The target is [ribosomal protein bS18]-alanine N-acetyltransferase from a Porticoccaceae bacterium.

Target sequence: MISFRSMQTDDLQDLLIIEQMNSFSPWTSSQFTEAHNYIYVLLCESVVIGFVALTQSYDQAELQNFSIHRDYQNLGYGKRLLDFAFQHLSRDVKTIFLEVRVSNFTAIRLYHNLGFEEIGNRRDYYQTEFGREDALIMSVDINGS

Starting minibinder sequence: MKYANQLEELLARMKAEAPLFPDPIAFKLQILKEYLRIYRAAKRDKASDEEMAAMKEVQDQLKDLIDEFKAAHQ

Predicted structure:
């Protein structure tokens, strides 16, 4: 059974595990704690298997981090988690921004399917095992903008 | 270079206005909002490759400004 809810303090260890399996520069415990109020989690049979950090400021939002447990990827759950999170944004929000590694083709494809467009890039923004990698900047208009 | 000039003006204004912003998220999102408006206008008006290259250079400076603000607020 798949379900969605806001992050709870007890989720922190599960989020760290998911982040470390999927990221070359994983968020720290402190970053998750600072973001606590704007993280939504994805559960399978009461086990946390994914999360999204989605902040807003006035009429804009930023998808700051998004990760699905490796064993649950490519099953449509990522789209469902993002749909849930976007539905909880204030109706005043008109645009969502995100940044993503240029090599993360699966995420970029998902974002395109959700209507995101490429609007720019950041050279050598992300750390990798052997150097640095560009970030792609994307945006989507929502709520009648 | 209408749109590249608009980005230069954005860069200068955001440098001056930085002390007025409460946190790095608000600062970044305001820059991205203004950038998107100018970027779309440039695309709609079919700005030349030369102008798009100039805009890219200013985009890099806007990103540096965002990073500087974030570092100052850690």
């Amino acid at each position: 059974m798949i379900s969605f809810r806001s992050m709870q303090t007890d989720d922190l260890q599960d989020l760290l595990i998911i982040e470390q399996m999927n990221s070359f520069s994983p968020w720290t415990s402190s970053q998750f704690t600072e973001a606590h109020n704007y993280i939504y989690v994805l559960l399978c049979e009461s086990v946390v298997i994914g999360f999204v950090a989605l902040t807003q400021s006035y009429d804009q939002a930023e998808l700051q981090n998004f990760s699905i447990h490796r064993d649950y990827q490519n099953l449509g759950y990522g789209k469902r988690l993002l749909d849930f999170a976007f539905q909880h944004l204030s109706r005043d929000v008109k645009t969502i921004f995100l940044e993503v590694r240029v090599s993360n083709f699966t995420a970029i494809r998902l974002y395109h399917n959700l209507g995101f467009e490429e609007i720019g890039n950041r050279r050598d923004y992300y750390q990798t095992e052997f150097g640095r990698e560009d970030a792609l900047i994307m945006s989507v208009d929502i709520n009648g903008s | 270079m209408k749109y590249a000039n608009q980005l230069e003006e954005l860069l200068a204004r955001m440098k001056a206005e930085a002390p007025l912003f409460p946190d790095p998220i608000a600062f970044k999102l305001q820059i991205l909002k203004e950038y998107l408006r100018i970027y779309r206008a440039a695309k709609r008006d079919k700005a030349s490759d030369e102008e798009m290259a100039a805009m890219k250079e200013v985009q890099d400076q806007l990103k540096d400004l965002i990073d500087e603000f974030k570092a100052a607020h850690q």

All structures and effects on binding described here are computational predictions, not measurements.

Problem: In the binder's second helix, Leu29 rests against target Ser57, Gln60 and Ala61, while Lys33 forms a salt bridge with target Asp59 and touches target Gln60. What do L29F and K33N do together?

Solution: The design comes out far behind the starting sequence in the prediction, with no reliable placement on the target. Phenylalanine may crowd the site, and neutral asparagine cannot keep the salt bridge, but either could be responsible.

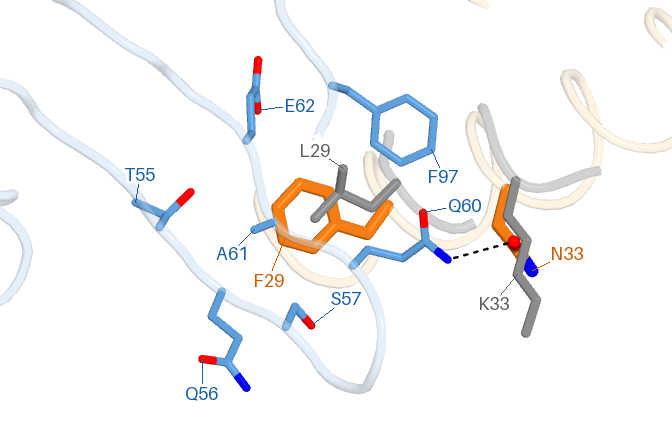
L29F and K33N near target Ser57, Gln60 and Ala61, with old side chains gray, new ones orange and target residues blue, as in every close-up. Dashes in these pictures mark polar contacts in a single prediction; the discussion ignores those that don't recur across predictions.

Problem: Binder Gln30 has no steady target contact, whereas Lys33 pairs with target Asp59. How does the starting design respond to Q30I with K33I?

Solution: The predicted effect is strongly negative, and the binding mode becomes uncertain. Both designs that remove Lys33 suffer, which suggests that its charge matters beside this acidic loop residue, although each carries a second substitution.

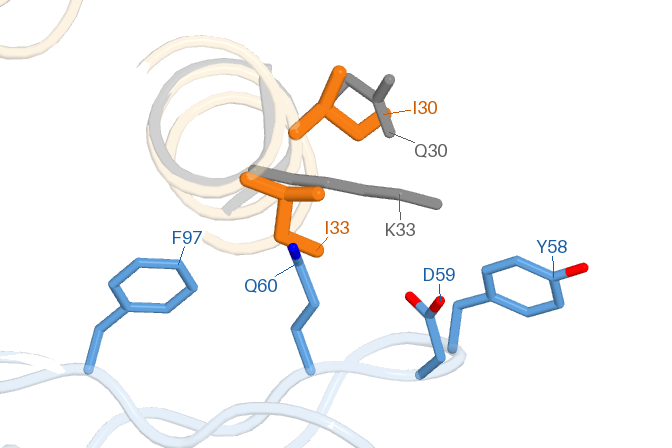
Q30I and K33I, overlaid on the earlier pose, near target Tyr58, Asp59 and Gln60.

Problem: Ile25, early in the binder's second helix, lies against target Thr55. What follows from I25T?

Solution: The modelled interface improves, and this design becomes the running best. Thr25 forms a hydrogen bond with target Gln64. Threonine keeps isoleucine's branched shape while adding a hydroxyl, which probably suits this polar stretch of the target's strands.

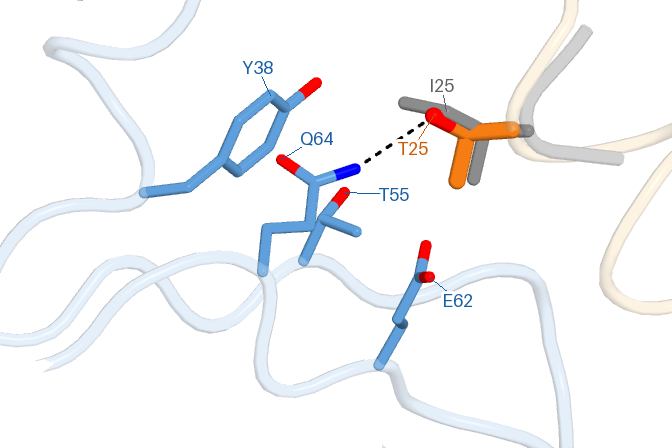
I25T with target Thr55, Glu62 and Gln64.

Problem: Binder Leu36 sits against the hydrophobic target residues Phe97 and Ile119. How does L36K compare with the running best?

Solution: It is predicted to be deleterious, so leucine stays. Lys36 still touches both residues, and adds a hydrogen bond to target Ser139 and a salt bridge to target Asp141. These apparently do not make up for losing leucine's fit and bringing a charge beside a nonpolar patch.

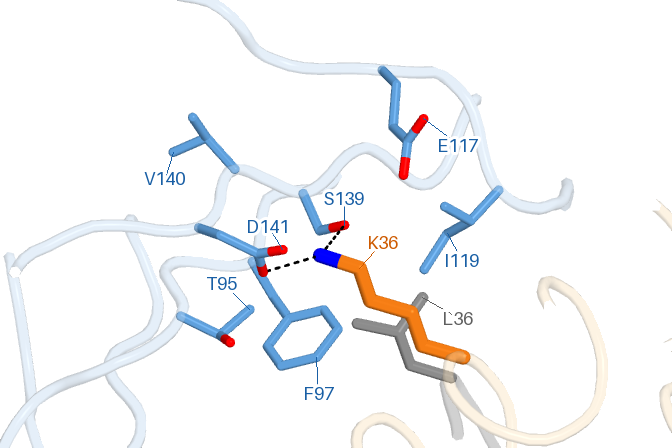
L36K with target Phe97, Ile119, Ser139 and Asp141.

Problem: Binder Leu29 contacts target Ser57, Gln60 and Ala61, and Gln59, in the binder's third helix, grazes target Ile119, Gly120, Asn121 and Ile137. What is the effect of L29T with Q59S?

Solution: The modelled interface deteriorates sharply, leaving no dependable bound structure. Threonine may be too short to fill leucine's place, though a contribution from Ser59 cannot be excluded.

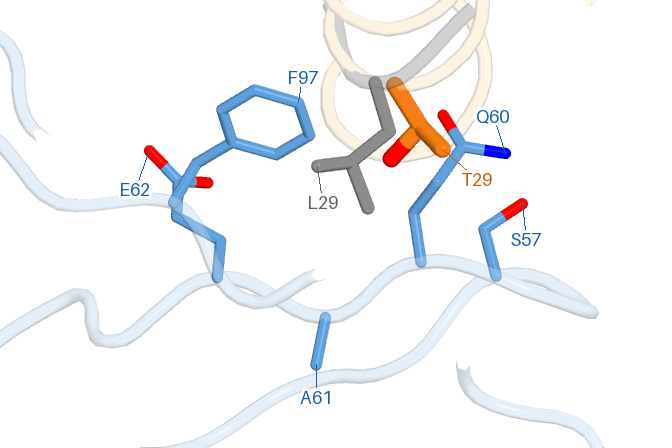
L29T, overlaid on the earlier pose, near target Ser57, Gln60 and Ala61.

Problem: In the second helix, Ala26 only brushes target Ser57, and Leu32 leans on target Phe97. Where do A26R and L32V leave the design?

Solution: It falls far behind the running best in the prediction, and its position on the target is unresolved. Valine may fail to reach the aromatic ring, or the much larger arginine may not fit at position 26.

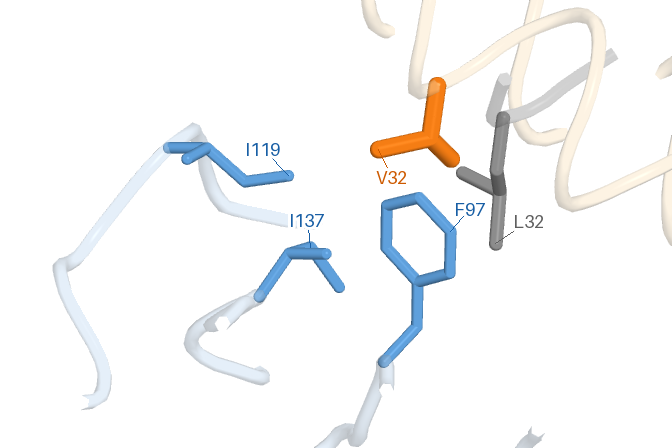
L32V with target Phe97, Ile119 and Ile137.

Problem: Further along that helix, Tyr39 lies against target Ile119, and Arg40 forms salt bridges with target Glu117 and Asp141. What happens with Y39F and R40M?

Solution: The pair is predicted to be highly damaging, and no trustworthy complex emerges. Phenylalanine retains the ring, whereas methionine leaves the acidic residues without their partner. The lost charge is the likelier cause, but it is not isolated here.

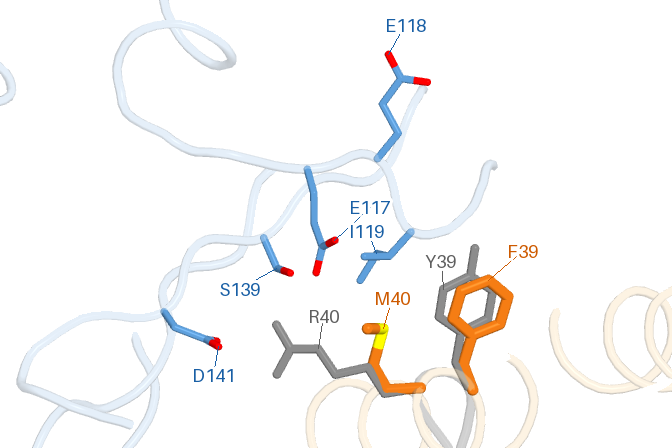
Y39F and R40M, overlaid on the earlier pose, near target Glu117, Ile119 and Asp141.

Problem: Binder Gln59 makes only glancing contact with target Ile119, Gly120, Asn121 and Ile137. What does Q59R do alone?

Solution: Its predicted effect is strongly negative, and the binder no longer docks convincingly. Glutamine's faint contacts do not explain so large a change. Possibly the extra charge sits poorly among the positive residues already nearby on both proteins.

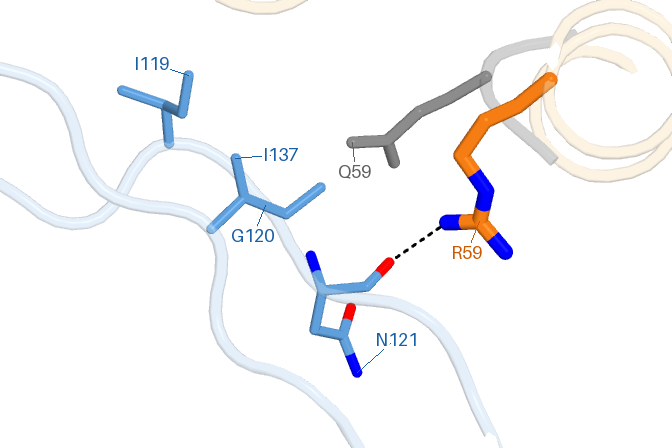
Q59R with target Ile119, Gly120, Asn121 and Ile137.

Problem: Binder Leu32 contacts target Phe97, while Tyr35 rests on target Ile119 and hydrogen-bonds to its backbone. How does the design fare with L32Q and Y35K?

Solution: These substitutions are predicted to be severely deleterious, with no settled binding mode. Both put strongly polar side chains against hydrophobic target residues, which probably undermines the packing in the middle of the interface.

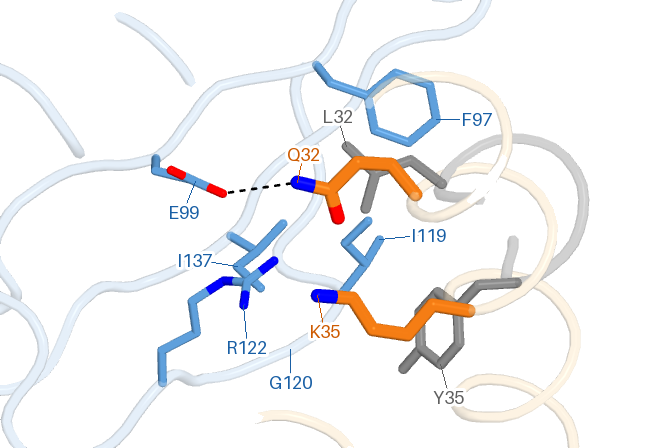
L32Q and Y35K with target Phe97, Ile119 and Gly120.

Problem: In the third helix, Gln59 skims the target around Asn121, and Lys63 lies against target Arg122 and Ile137, sharing a backbone hydrogen bond with Arg122. What comes of Q59R together with K63F?

Solution: The design comes out far ahead in the prediction and becomes the running best, with both substitutions joining I25T. Arg59 hydrogen-bonds to target Asn121, including its backbone, while binder Lys56 loses its bond to that residue. Phe63 keeps the lysine's contacts.

Since Q59R alone was predicted to be damaging, K63F makes the difference in this background. A neutral ring probably fits against Ile137 and the flat end of Arg122 better than a side chain that shares the arginine's charge.

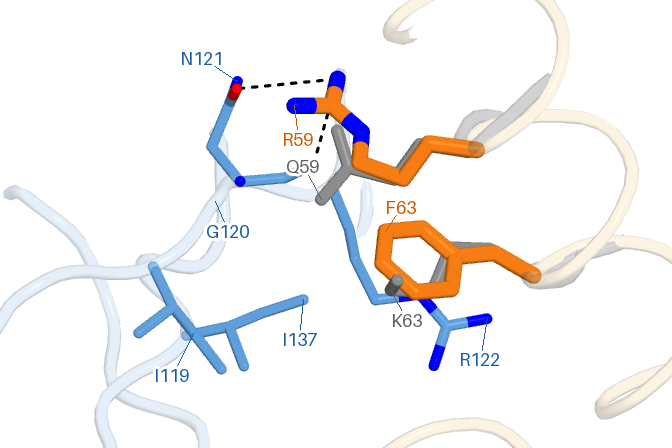
Q59R and K63F with target Asn121, Arg122 and Ile137.

Problem: Binder Arg40 pairs with target Glu117 and Asp141, and Phe63 nestles against target Arg122 and Ile137. What do R40H and F63W change?

Solution: The modelled interface deteriorates, so neither is kept. His40 offers a hydrogen bond to Glu117 in place of the salt bridges. Trp63 retains the packing and bonds to the backbone of target Asn121 instead of Arg122, while binder Asp60 gains a salt bridge with target Arg123. Lost charge pairing at position 40 is a plausible cause, though tryptophan's bulk may contribute.

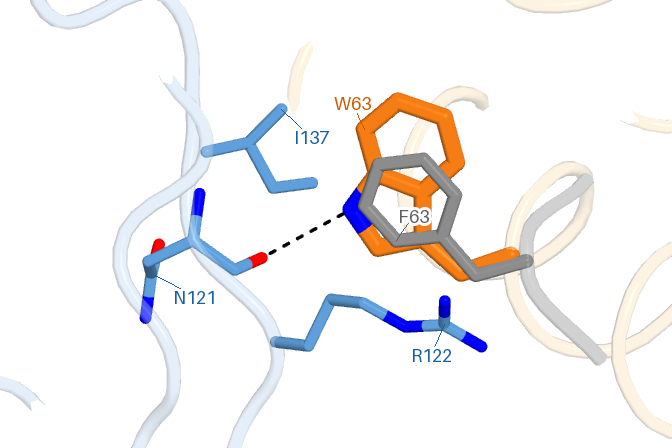
F63W with target Asn121, Arg122 and Ile137.

Problem: Binder Arg59 hydrogen-bonds to target Asn121. What is the result of removing its side chain with R59G?

Solution: The substitution is predicted to be neutral, and the running best keeps Arg59. Gly59 has no steady target contact, but binder Lys56 regains its bond to Asn121 and binder Asp60 pairs with target Arg123, perhaps compensating. This suggests that the earlier gain owes more to Phe63 than to Arg59.

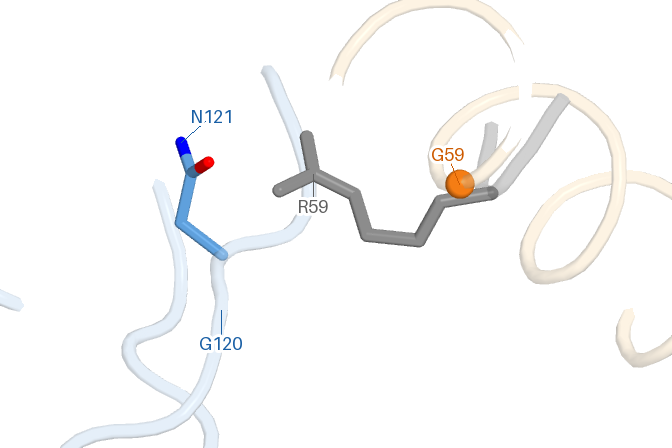
R59G with target Gly120 and Asn121.

Problem: Binder Tyr35 lies on target Ile119 and donates a hydrogen bond to its backbone. How does Y35W compare?

Solution: Tryptophan is predicted to be tolerated, with no clear gain, so tyrosine remains. Trp35 preserves the hydrogen bond but loses the close packing against Ile119. An aromatic side chain that can donate to this strand's backbone may be what the position needs.

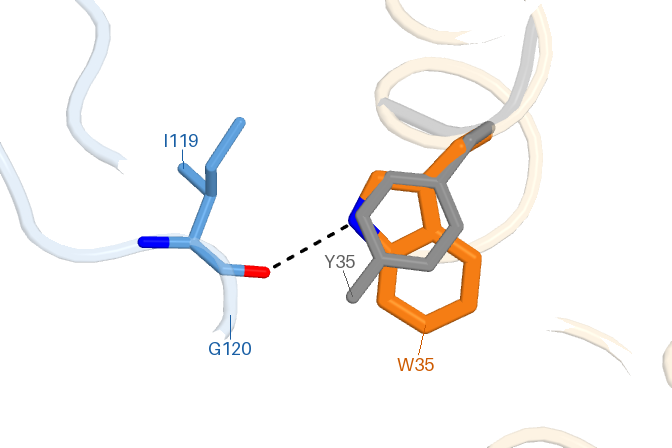
Y35W with target Ile119 and Gly120.

Problem: Binder Leu36 touches target Phe97 and Ile119, and Phe63 touches target Arg122 and Ile137. What follows when L36F and F63L exchange their side chains?

Solution: The predicted effect is strongly negative, with no well-defined complex. Both positions remain hydrophobic, so shape probably matters. A ring may be too bulky at position 36, leucine may cover Arg122 poorly, or both.

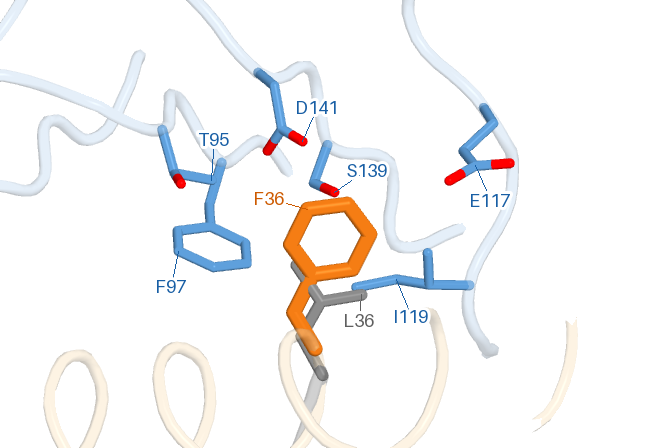
L36F with target Thr95, Phe97 and Ile119.

Problem: Binder Leu32 and Leu36 both meet target Phe97, and Leu36 also meets target Ile119. What do L32M and L36M do?

Solution: The design lands far behind the running best in the prediction. Yet the methionines keep those contacts, and Met36 also reaches target Thr95, so the contacts do not explain the drop. Flexible, unbranched methionine may fit less snugly than leucine at one or both positions.

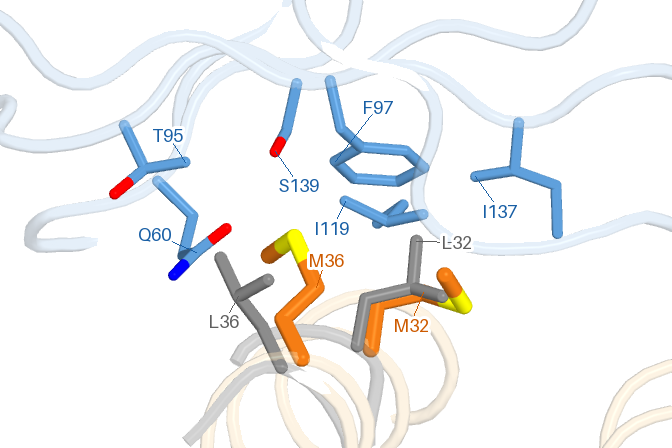
L32M and L36M with target Thr95, Phe97 and Ile119.

Problem: In the third helix of the running best, Lys56 has no steady target contact and Asp60 just grazes target Asn121. What is the effect of K56D with D60Q?

Solution: The pair is predicted to be advantageous, and both substitutions enter the running best. Asp56 forms a salt bridge with target Arg123. Gln60 lies against that arginine and hydrogen-bonds to its backbone, as well as to the side chain and backbone of target Asn121. Binder Glu57 also pairs with Arg123, while binder Arg59 gains contact with target Gly120 and Leu29 with target Ser57.

Reversing the charge at position 56 probably suits this basic stretch, and glutamine can donate hydrogen bonds that aspartate cannot. Their separate contributions are unknown.

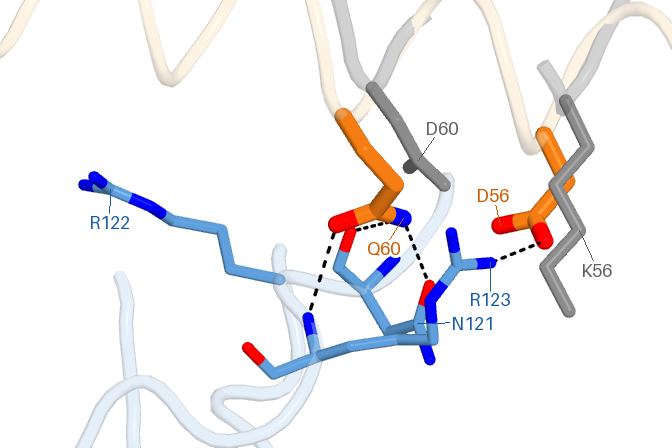
K56D and D60Q with target Asn121, Arg122 and Arg123.

Problem: Binder Ala26 lightly touches target Ser57, and Leu29 rests on target Ser57, Gln60 and Ala61. How do A26G and L29V fare?

Solution: They come out behind in the prediction and are not kept. Gly26 brushes target Tyr58, and Val29 shifts to target Tyr58 and Gln60, with a backbone hydrogen bond to the latter. Binder Lys28 loses its packing on target Glu62 and its salt bridge with target Glu99, and no longer lies near target Arg122. The smaller residues, both less favorable in helices, may let the second helix slip.

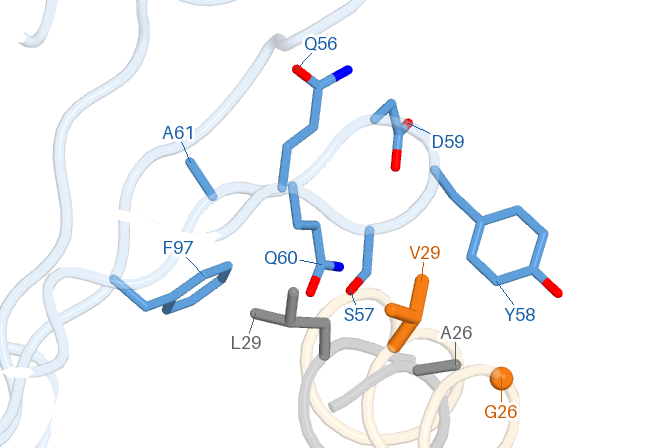
A26G and L29V with target Ser57, Tyr58, Gln60 and Ala61.

The best design overall carries I25T, K56D, Q59R, D60Q and K63F. It comes out far ahead of the starting design in the prediction, with a confidently modelled interface.

Final sequence: MKYANQLEELLARMKAEAPLFPDPTAFKLQILKEYLRIYRAAKRDKASDEEMAAMDEVRQQLFDLIDEFKAAHQ

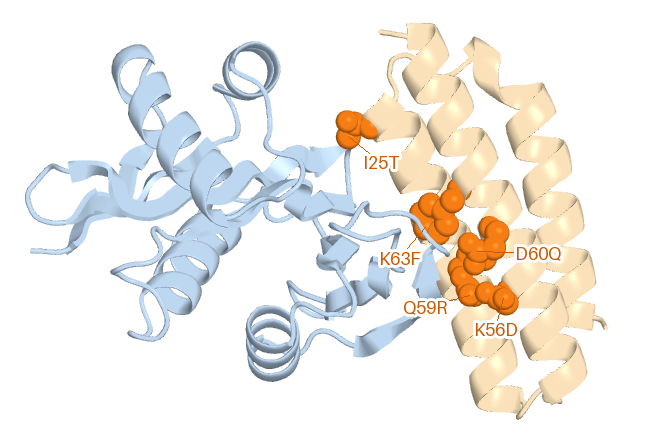
The whole final complex, with the target pale blue, the binder pale orange and side chains that differ from the start as orange spheres.

For this target, the predictions favor a second helix with leucines at positions 32 and 36 against target Phe97, and another at 29 against target Ser57, Gln60 and Ala61. Binder Tyr35 and Tyr39 join Leu36 around target Ile119, and either tyrosine or tryptophan can supply the hydrogen bond from position 35. Positive charges flank this core: binder Lys28 meets target Glu62 and Glu99, Lys33 meets target Asp59, and Arg40 meets target Glu117 and Asp141. Threonine is favored over isoleucine at position 25, although its hydrogen bond is not among the final contacts.

On the third helix, the predictions favor phenylalanine at position 63 against target Arg122 and Ile137, and glutamine at 60 alongside aspartate at 56. Acidic binder residues face the target's arginines, with Asp56 and Glu57 at Arg123 and Asp67 at Arg122. Position 59 accepts arginine or glycine once Phe63 is present.

The predictions argue against combining Arg59 with Lys63, removing the charge at position 33 or 40, and replacing the interface leucines, even with other hydrophobic residues. Most of those warnings rest on paired substitutions, so they are less certain for any single position.